# Side-chain swaps in a minibinder against a DUF3240 protein

The target is a DUF3240 domain-containing protein from Rhodocyclus.

Target sequence: MKQPDVCLSLVAANEVGEMISDVLLEQDDIVRRFGTHAIDAHGSRVGFTSVSEHVRGRAQRVKFELLMANEDTPRILDALRERLPSAEITYWVTPLLAYGRLE

Starting binder sequence: QSEVFIIPIRSERGFPEAAAEELDRYVAENGGDEVFVDNAEAQYYVIAPVGDSRLTQRDLEALVDRLLEEAR

In silico complex, binder last:
């Protein structure tokens, strides 16, 4: 595995989360592990998908975080586009100042 | 093209709903597209078009800090 120097964040609707996981696990030379957790989407521009979301004015989404080499970012994004062409996935990339295991 | 602003939520209690509504209004009024709240990482994400919004990191941080102060 190359030295990670970025964190790739992906945000998507909960119902596509398993498919995103499948794509990421297939790229096991790029992605060794990833974290997921719930986040909320807010505002009048949010597409609500459930009765609960319509009532509350909030939408739950899943956020993925991957530590990886930035040179591999296009390959991950291309794989997601190919496998999930209709999913609305928001992403951003942030640099890592350092990465390692404490010994 | 879009940019993301990442704003820390400096509150043990998270981001109150009334504060979130005011932030959403501010973002919409200044050309932002999307707002996400990540309570697990104590961060707020604002997505806006590059060159077409009036949003800045400094102003967003100041607004969030003010809203959290007022919610105490």
């Amino acid at each position: 595995m190359k030295q990670p120097d970025v964190c790739l964040s992906l945000v998507a609707a909960n119902e596509v989360g398993e498919m995103i996981s499948d794509v990421l696990l297939e790229q096991d030379d790029i992605v060794r592990r990833f974290g997921t957790h719930a986040i909320d989407a807010h505002g009048s521009r949010v597409g609500f998908t459930s009765v609960s979301e319509h009532v509350r004015g909030r939408a739950q989404r899943v956020k993925f975080e991957l530590l990886m080499a930035n040179e591999d970012t296009p390959r991950i994004l291309d794989a997601l586009r190919e496998r999930l062409p209709s999913a609305e996935i928001t992403y951003w990339v942030t640099p890592l100042l350092a990465y390692g295991r404490l010994e | 093209q879009s940019e993301v602003f990442i704003i820390p939520i400096r509150s043990e209690r998270g981001f109150p709903e009334a504060a979130a509504e005011e932030l959403d209004r501010y973002v919409a009024e200044n050309g932002g597209d999307e707002v996400f709240v990540d309570n697990a990482e104590a961060q707020y994400y604002v997505i806006a078009p590059v060159g077409d919004s009036r949003l800045t990191q400094r102003d967003l941080e100041a607004l969030v800090d003010r809203l959290l102060e007022e919610a105490r």

All structures and outcomes here are computed predictions, not laboratory measurements.

## Round 1: D33E, Y45I and I47L

Compared with the starting binder, the first parent sequence, the combination of D33E, Y45I and I47L is predicted to reduce affinity sharply. In the parent, D33 on strand 2 forms a salt bridge with target R45. On strand 3, Y45 hydrogen-bonds to target K63, I47 touches target T90, and both lie against target W92. The variant yields no reliable model of the complex, and no single swap can be blamed.

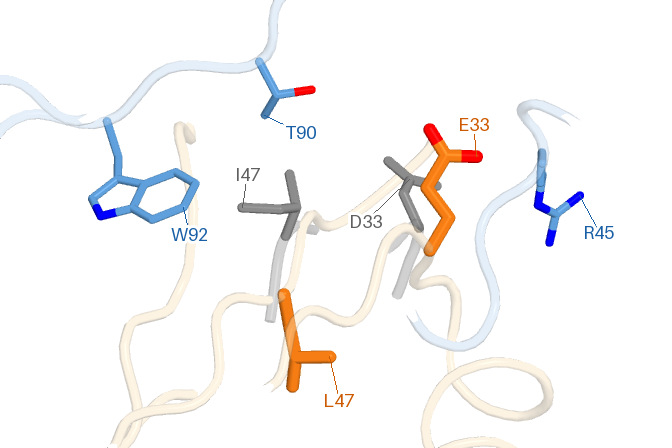
D33E and I47L near target R45, T90 and W92, with old side chains in gray, new ones in orange and target residues in blue. Throughout, dashed lines are the polar contacts of just the one model drawn; the discussion ignores those that don't recur across predictions.

## Round 2: D38H

For D38H, the computed verdict is a large loss. Binder D38, on strand 2, hydrogen-bonds to target H37, rests against target I39 and pairs with target K63. With histidine, the binder cannot be placed confidently. A bulkier, mostly neutral ring is probably a poor substitute for a compact carboxylate beside a lysine.

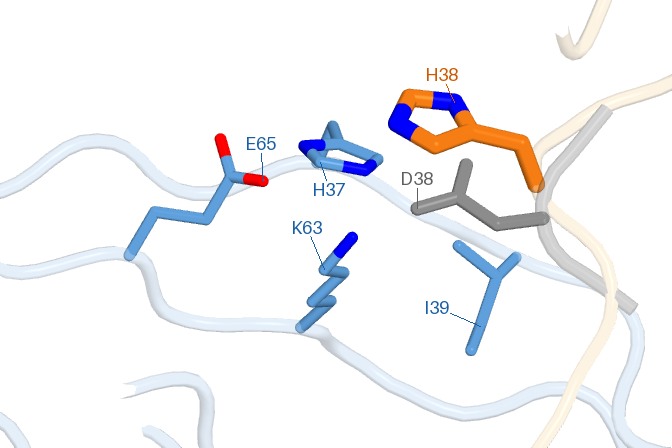
D38H with target H37, I39, K63 and E65.

## Round 3: N39R

Benchmarked against the parent, N39R ranks higher for predicted binding. The asparagine, in the loop after strand 2, makes no lasting contact, whereas arginine reaches target D40 and forms a salt bridge. That pairing appears to outweigh the nearby positive charge of target R58. This variant becomes the parent sequence.

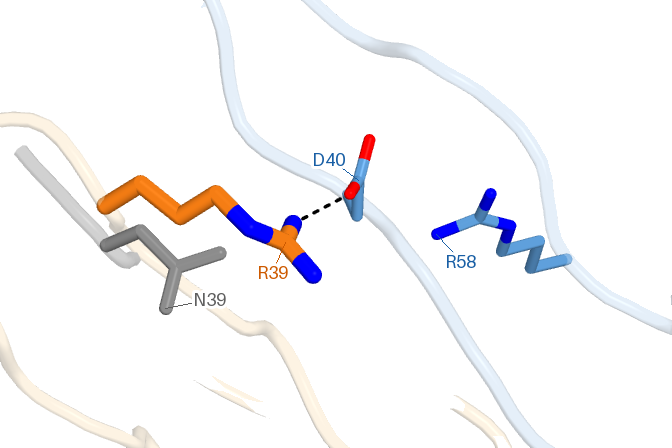
N39R with target D40 and R58.

## Round 4: D33E, F36M and Y45R

The mutant carrying D33E, F36M and Y45R is classed as strongly affinity-reducing in the prediction. In the parent, D33 leans on target R45, Y45 hydrogen-bonds to target K63, and F36 on strand 2 nestles among target V11, I39, A41, T90 and W92. No dependable complex emerges for the variant. Losing the F36 ring or putting arginine near the target's lysine could each be costly, but their effects are not separated.

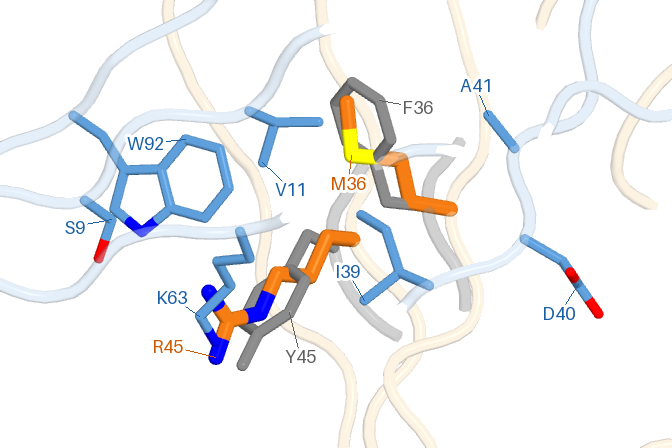
F36M and Y45R with target S9, V11, I39, D40, A41, K63 and W92.

## Round 5: E34A

E34A is predicted to bind more weakly than the parent. The strand 2 glutamate hydrogen-bonds to target T90, while alanine only grazes target R45. Elsewhere, binder D33 loses its contact with target R45, and binder E41 lets go of target H37 and K63. The cost may lie in these wider changes or in removing an acidic side chain, and need not come from the hydrogen bond itself.

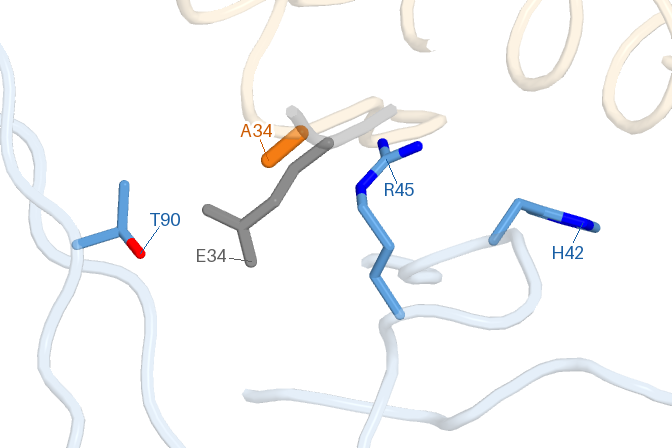
E34A with target H42, R45 and T90.

## Round 6: F36Q

The modelled verdict on F36Q is a loss. Glutamine still touches target V11, I39 and A41 but gives up target T90 and W92. Binder E34 trades its hydrogen bond to target T90 for contact with target V46, and binder E41 again parts from target H37 and K63. A flexible polar amide probably covers this largely nonpolar patch less well than a phenyl ring.

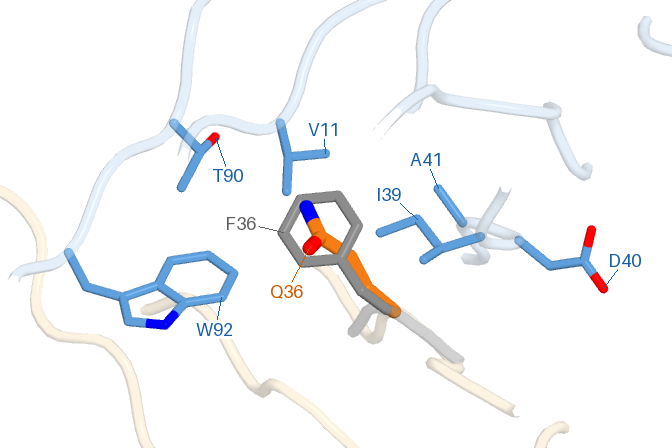
F36Q with target V11, I39, D40, A41, T90 and W92.

## Round 7: A20T, D38E and E41K

Set against the parent, the variant with A20T, D38E and E41K ranks far lower for predicted binding. Binder A20, in helix 1, only brushes target H42, but binder D38 and the loop residue E41 both form salt bridges with target K63. The variant has no trustworthy bound arrangement. Lengthening one acid and reversing the other's charge plausibly disrupts this cluster, though neither swap is isolated.

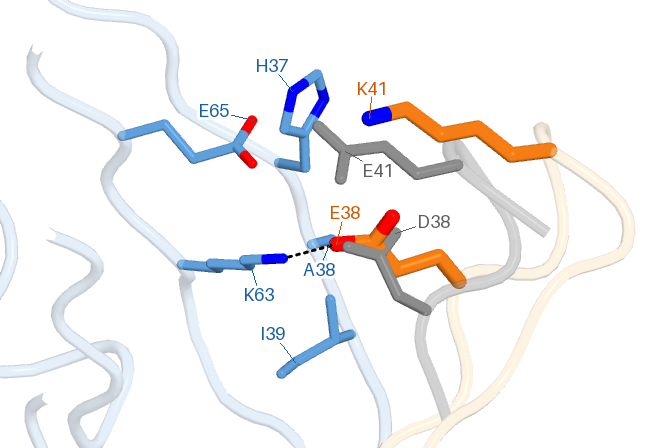
D38E and E41K with target H37, A38, I39, K63 and E65.

## Round 8: A40S

A40S is classed as strongly weakening predicted affinity. The binder's loop alanine sits against target H37, and with serine the complex is no longer modelled with confidence. The added hydroxyl may suit this close contact poorly or alter the loop, but one small contact does not explain so large an effect.

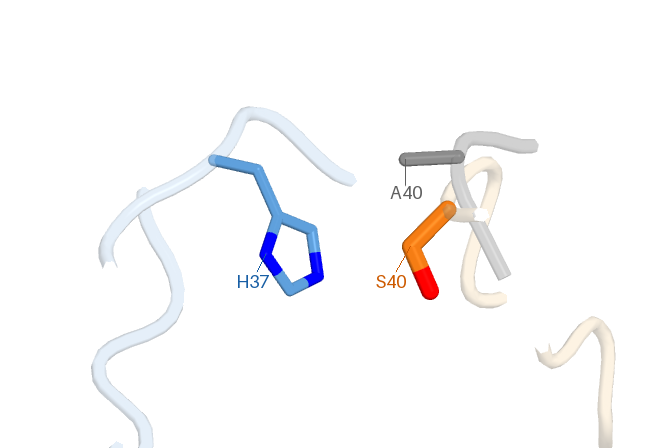
A40S with target H37.

## Round 9: E34D, Y45I and I47L

Together, E34D, Y45I and I47L are predicted to enhance affinity greatly over the parent. Binder D34 keeps the negative charge but loses the hydrogen bond to target T90. Binder I45 gives up the tyrosine's contacts with target I39 and K63, L47 leaves target T90, and both still pack against target W92. Binder V35 gains contact with target H42, while binder D33 drops away from target R45.

Aliphatic side chains may let the strands settle better, but the mostly lost contacts do not account for the gain. The same two strand 3 swaps fared badly in round 1, with D33E and without E34D or N39R, so context matters. All three swaps are carried into the new parent sequence.

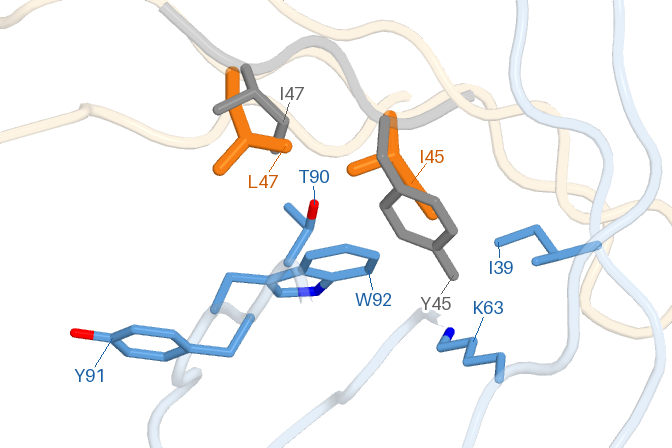
Y45I and I47L with target I39, K63, T90, Y91 and W92.

## Round 10: F36Y, Q43D and I45L

For F36Y, Q43D and I45L, the predicted verdict is a heavy loss. In the parent, F36 covers the nonpolar patch, Q43 on strand 3 skims target K63, and I45 rests on target W92. The variant finds no convincing placement. A tyrosine hydroxyl may be hard to accommodate in the patch, although either strand 3 swap could also contribute.

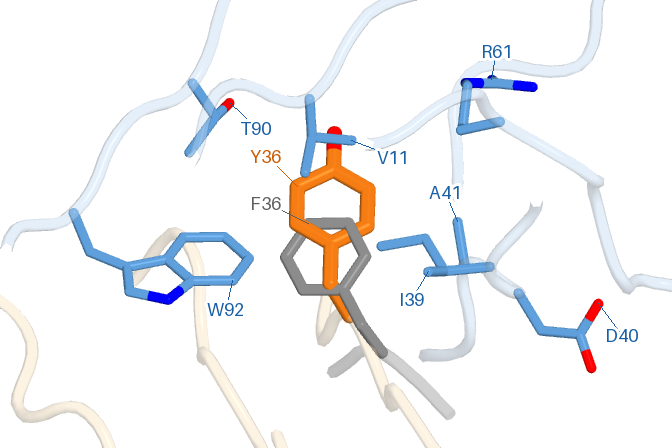
F36Y with target V11, I39, D40, A41, R61, T90 and W92.

## Round 11: E17D, G32L and I45P

The variant with E17D, G32L and I45P ranks well below the parent for predicted binding. Binder E17, in helix 1, pairs with target R58, the binder's loop residue G32 lies just within reach of target R45, and binder I45 meets target W92. No reliable complex is obtained. Proline tends to disrupt strands and leucine restricts a loop more than glycine, so the binder's backbone may be at fault.

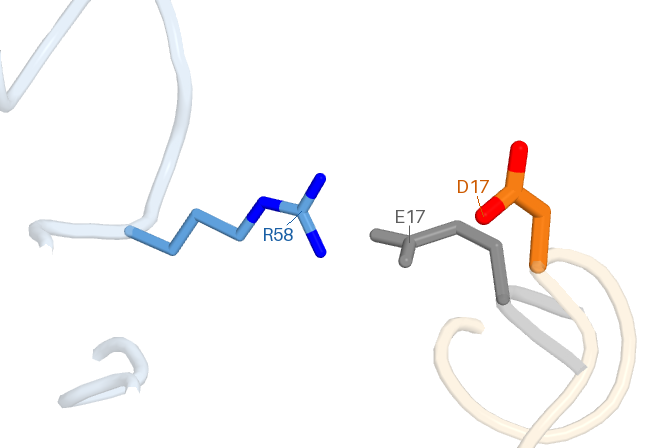
E17D with target R58, shown with the variant laid onto the earlier design's pose.

## Round 12: E17R, E41T and I45Y

The prediction classes E17R, E41T and I45Y together as strongly affinity-reducing. Binder R17 loses the salt bridge to target R58 and only grazes target R56. Binder T41 keeps neither of the glutamate's contacts, with target H37 and K63. Binder Y45 stays on target W92 and regains its hydrogen bond to target K63. That bond does not rescue the variant, and the two missing salt bridges are a plausible cause.

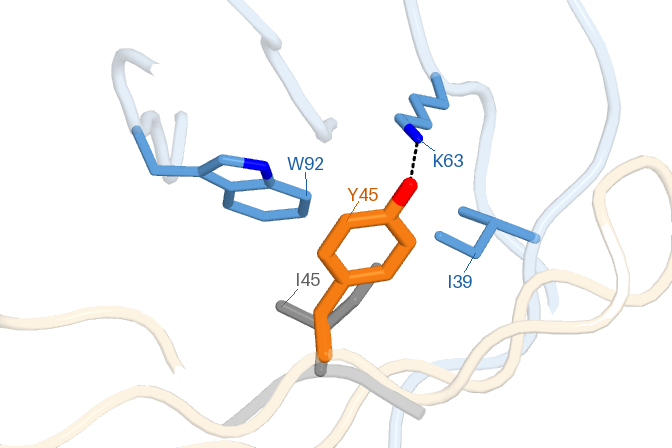
I45Y with target I39, K63 and W92.

## Round 13: E3R

E3R is predicted to leave affinity about where the parent has it. Neither side chain at this position on the binder's strand 1 holds a steady contact with the target, which probably explains why reversing the charge matters little. The swap is not kept.

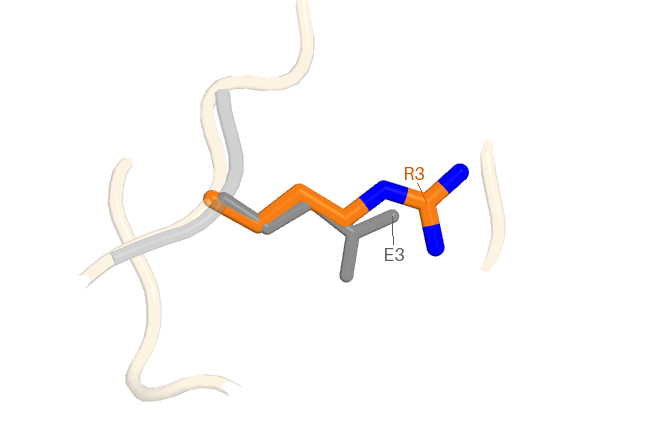
E3R, with no target residue close enough to be drawn.

## Round 14: A28R

For A28R, the computed verdict is a loss. The helix 1 alanine has no lasting target contact, and arginine just reaches target G43. Binder A20 now packs against target H42, but binder D24 loses its hydrogen bond to that histidine. Binder E41 loses its salt bridge to target K63, and binder D38 comes near the like charge of target E65. The long side chain seems to unsettle distant contacts while adding little itself.

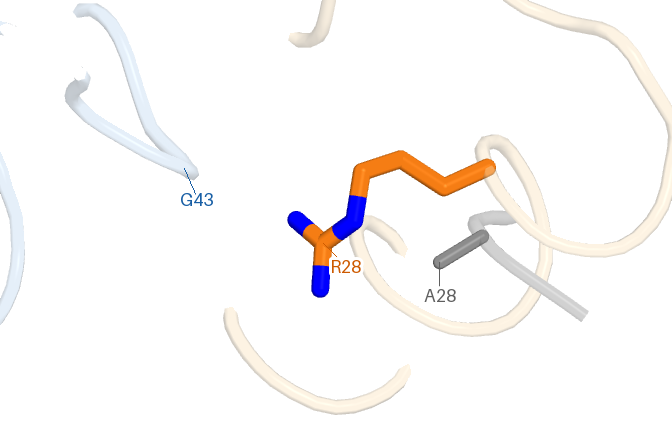
A28R with target G43.

## Round 15: A28Q, G31A and F36I

Benchmarked against the parent, the variant with A28Q, G31A and F36I ranks much lower for predicted binding. Binder A28 and the loop residue G31 have no steady target contacts, whereas binder F36 is central to the interface. The variant cannot be positioned with confidence. Isoleucine may be too small to replace the ring, but the helix and loop swaps remain possible causes.

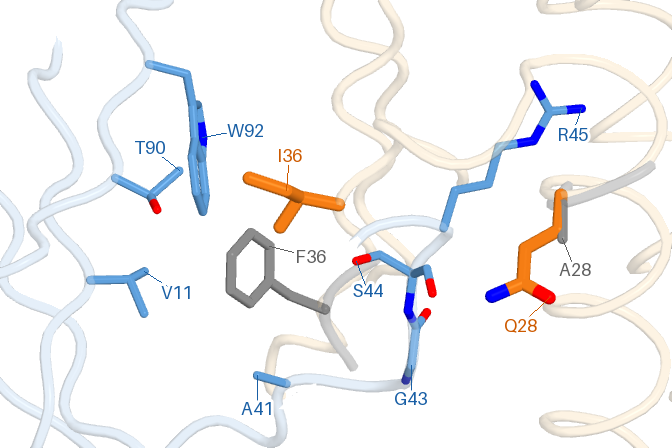
F36I and A28Q with target V11, A41, G43, S44, R45, T90 and W92, shown with the variant laid onto the earlier design's pose.

## Round 16: E17D

E17D alone is classed as roughly neutral for predicted affinity. The shorter acid keeps the salt bridge to target R58 and also packs against it, suggesting that charge matters more than length here. This points toward G32L, I45P or both as the trouble in round 11. The parent is retained.

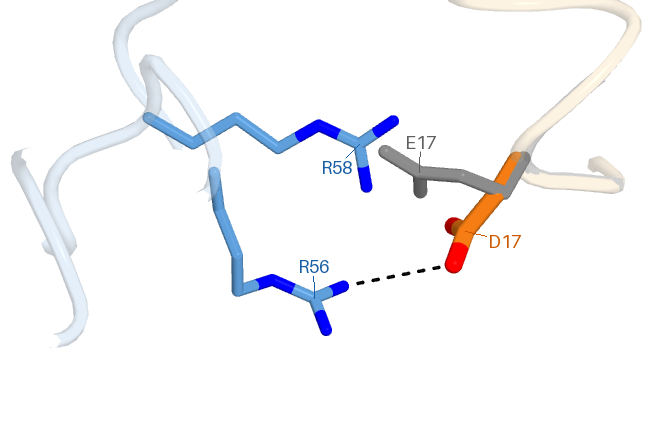
E17D with target R56 and R58.

## The final design

The best design is the round 9 variant, carrying E34D, N39R, Y45I and I47L. Its interface is modelled with confidence, and its predicted binding is far better than that of the start.

Final binder sequence: QSEVFIIPIRSERGFPEAAAEELDRYVAENGGDDVFVDRAEAQYIVLAPVGDSRLTQRDLEALVDRLLEEAR

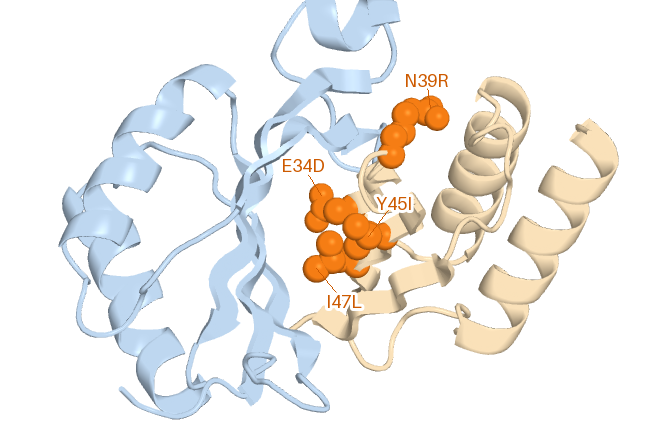
The whole final complex, with the target in pale blue, the binder in pale orange and side chains that differ from the start as orange spheres.

## What this target wants from a binder

The predictions favor a binder strand that pairs with the target's own, through backbone hydrogen bonds from binder V35 to target H42 and from binder V37 to target D40. Between them, phenylalanine at binder position 36 covers target V11, I39, A41, T90 and W92. Every variant replacing it fares worse, though only glutamine is tested alone. Binder V4, I45 and L47 add aliphatic packing on target W92.

Around this core, the models favor complementary charges: binder D38 and E41 beside target K63, arginine at binder position 39 for target D40, and either acid at binder position 17 for target R58. Binder D24 hydrogen-bonds to target H42, and alanine is preferred to serine at binder position 40, against target H37.

The predictions disfavor histidine at binder position 38, alanine at 34, arginine at 28 and changes that break the E41 salt bridge. Not every hydrogen bond needs preserving, since the best design does without those from binder positions 34 and 45 to target T90 and K63.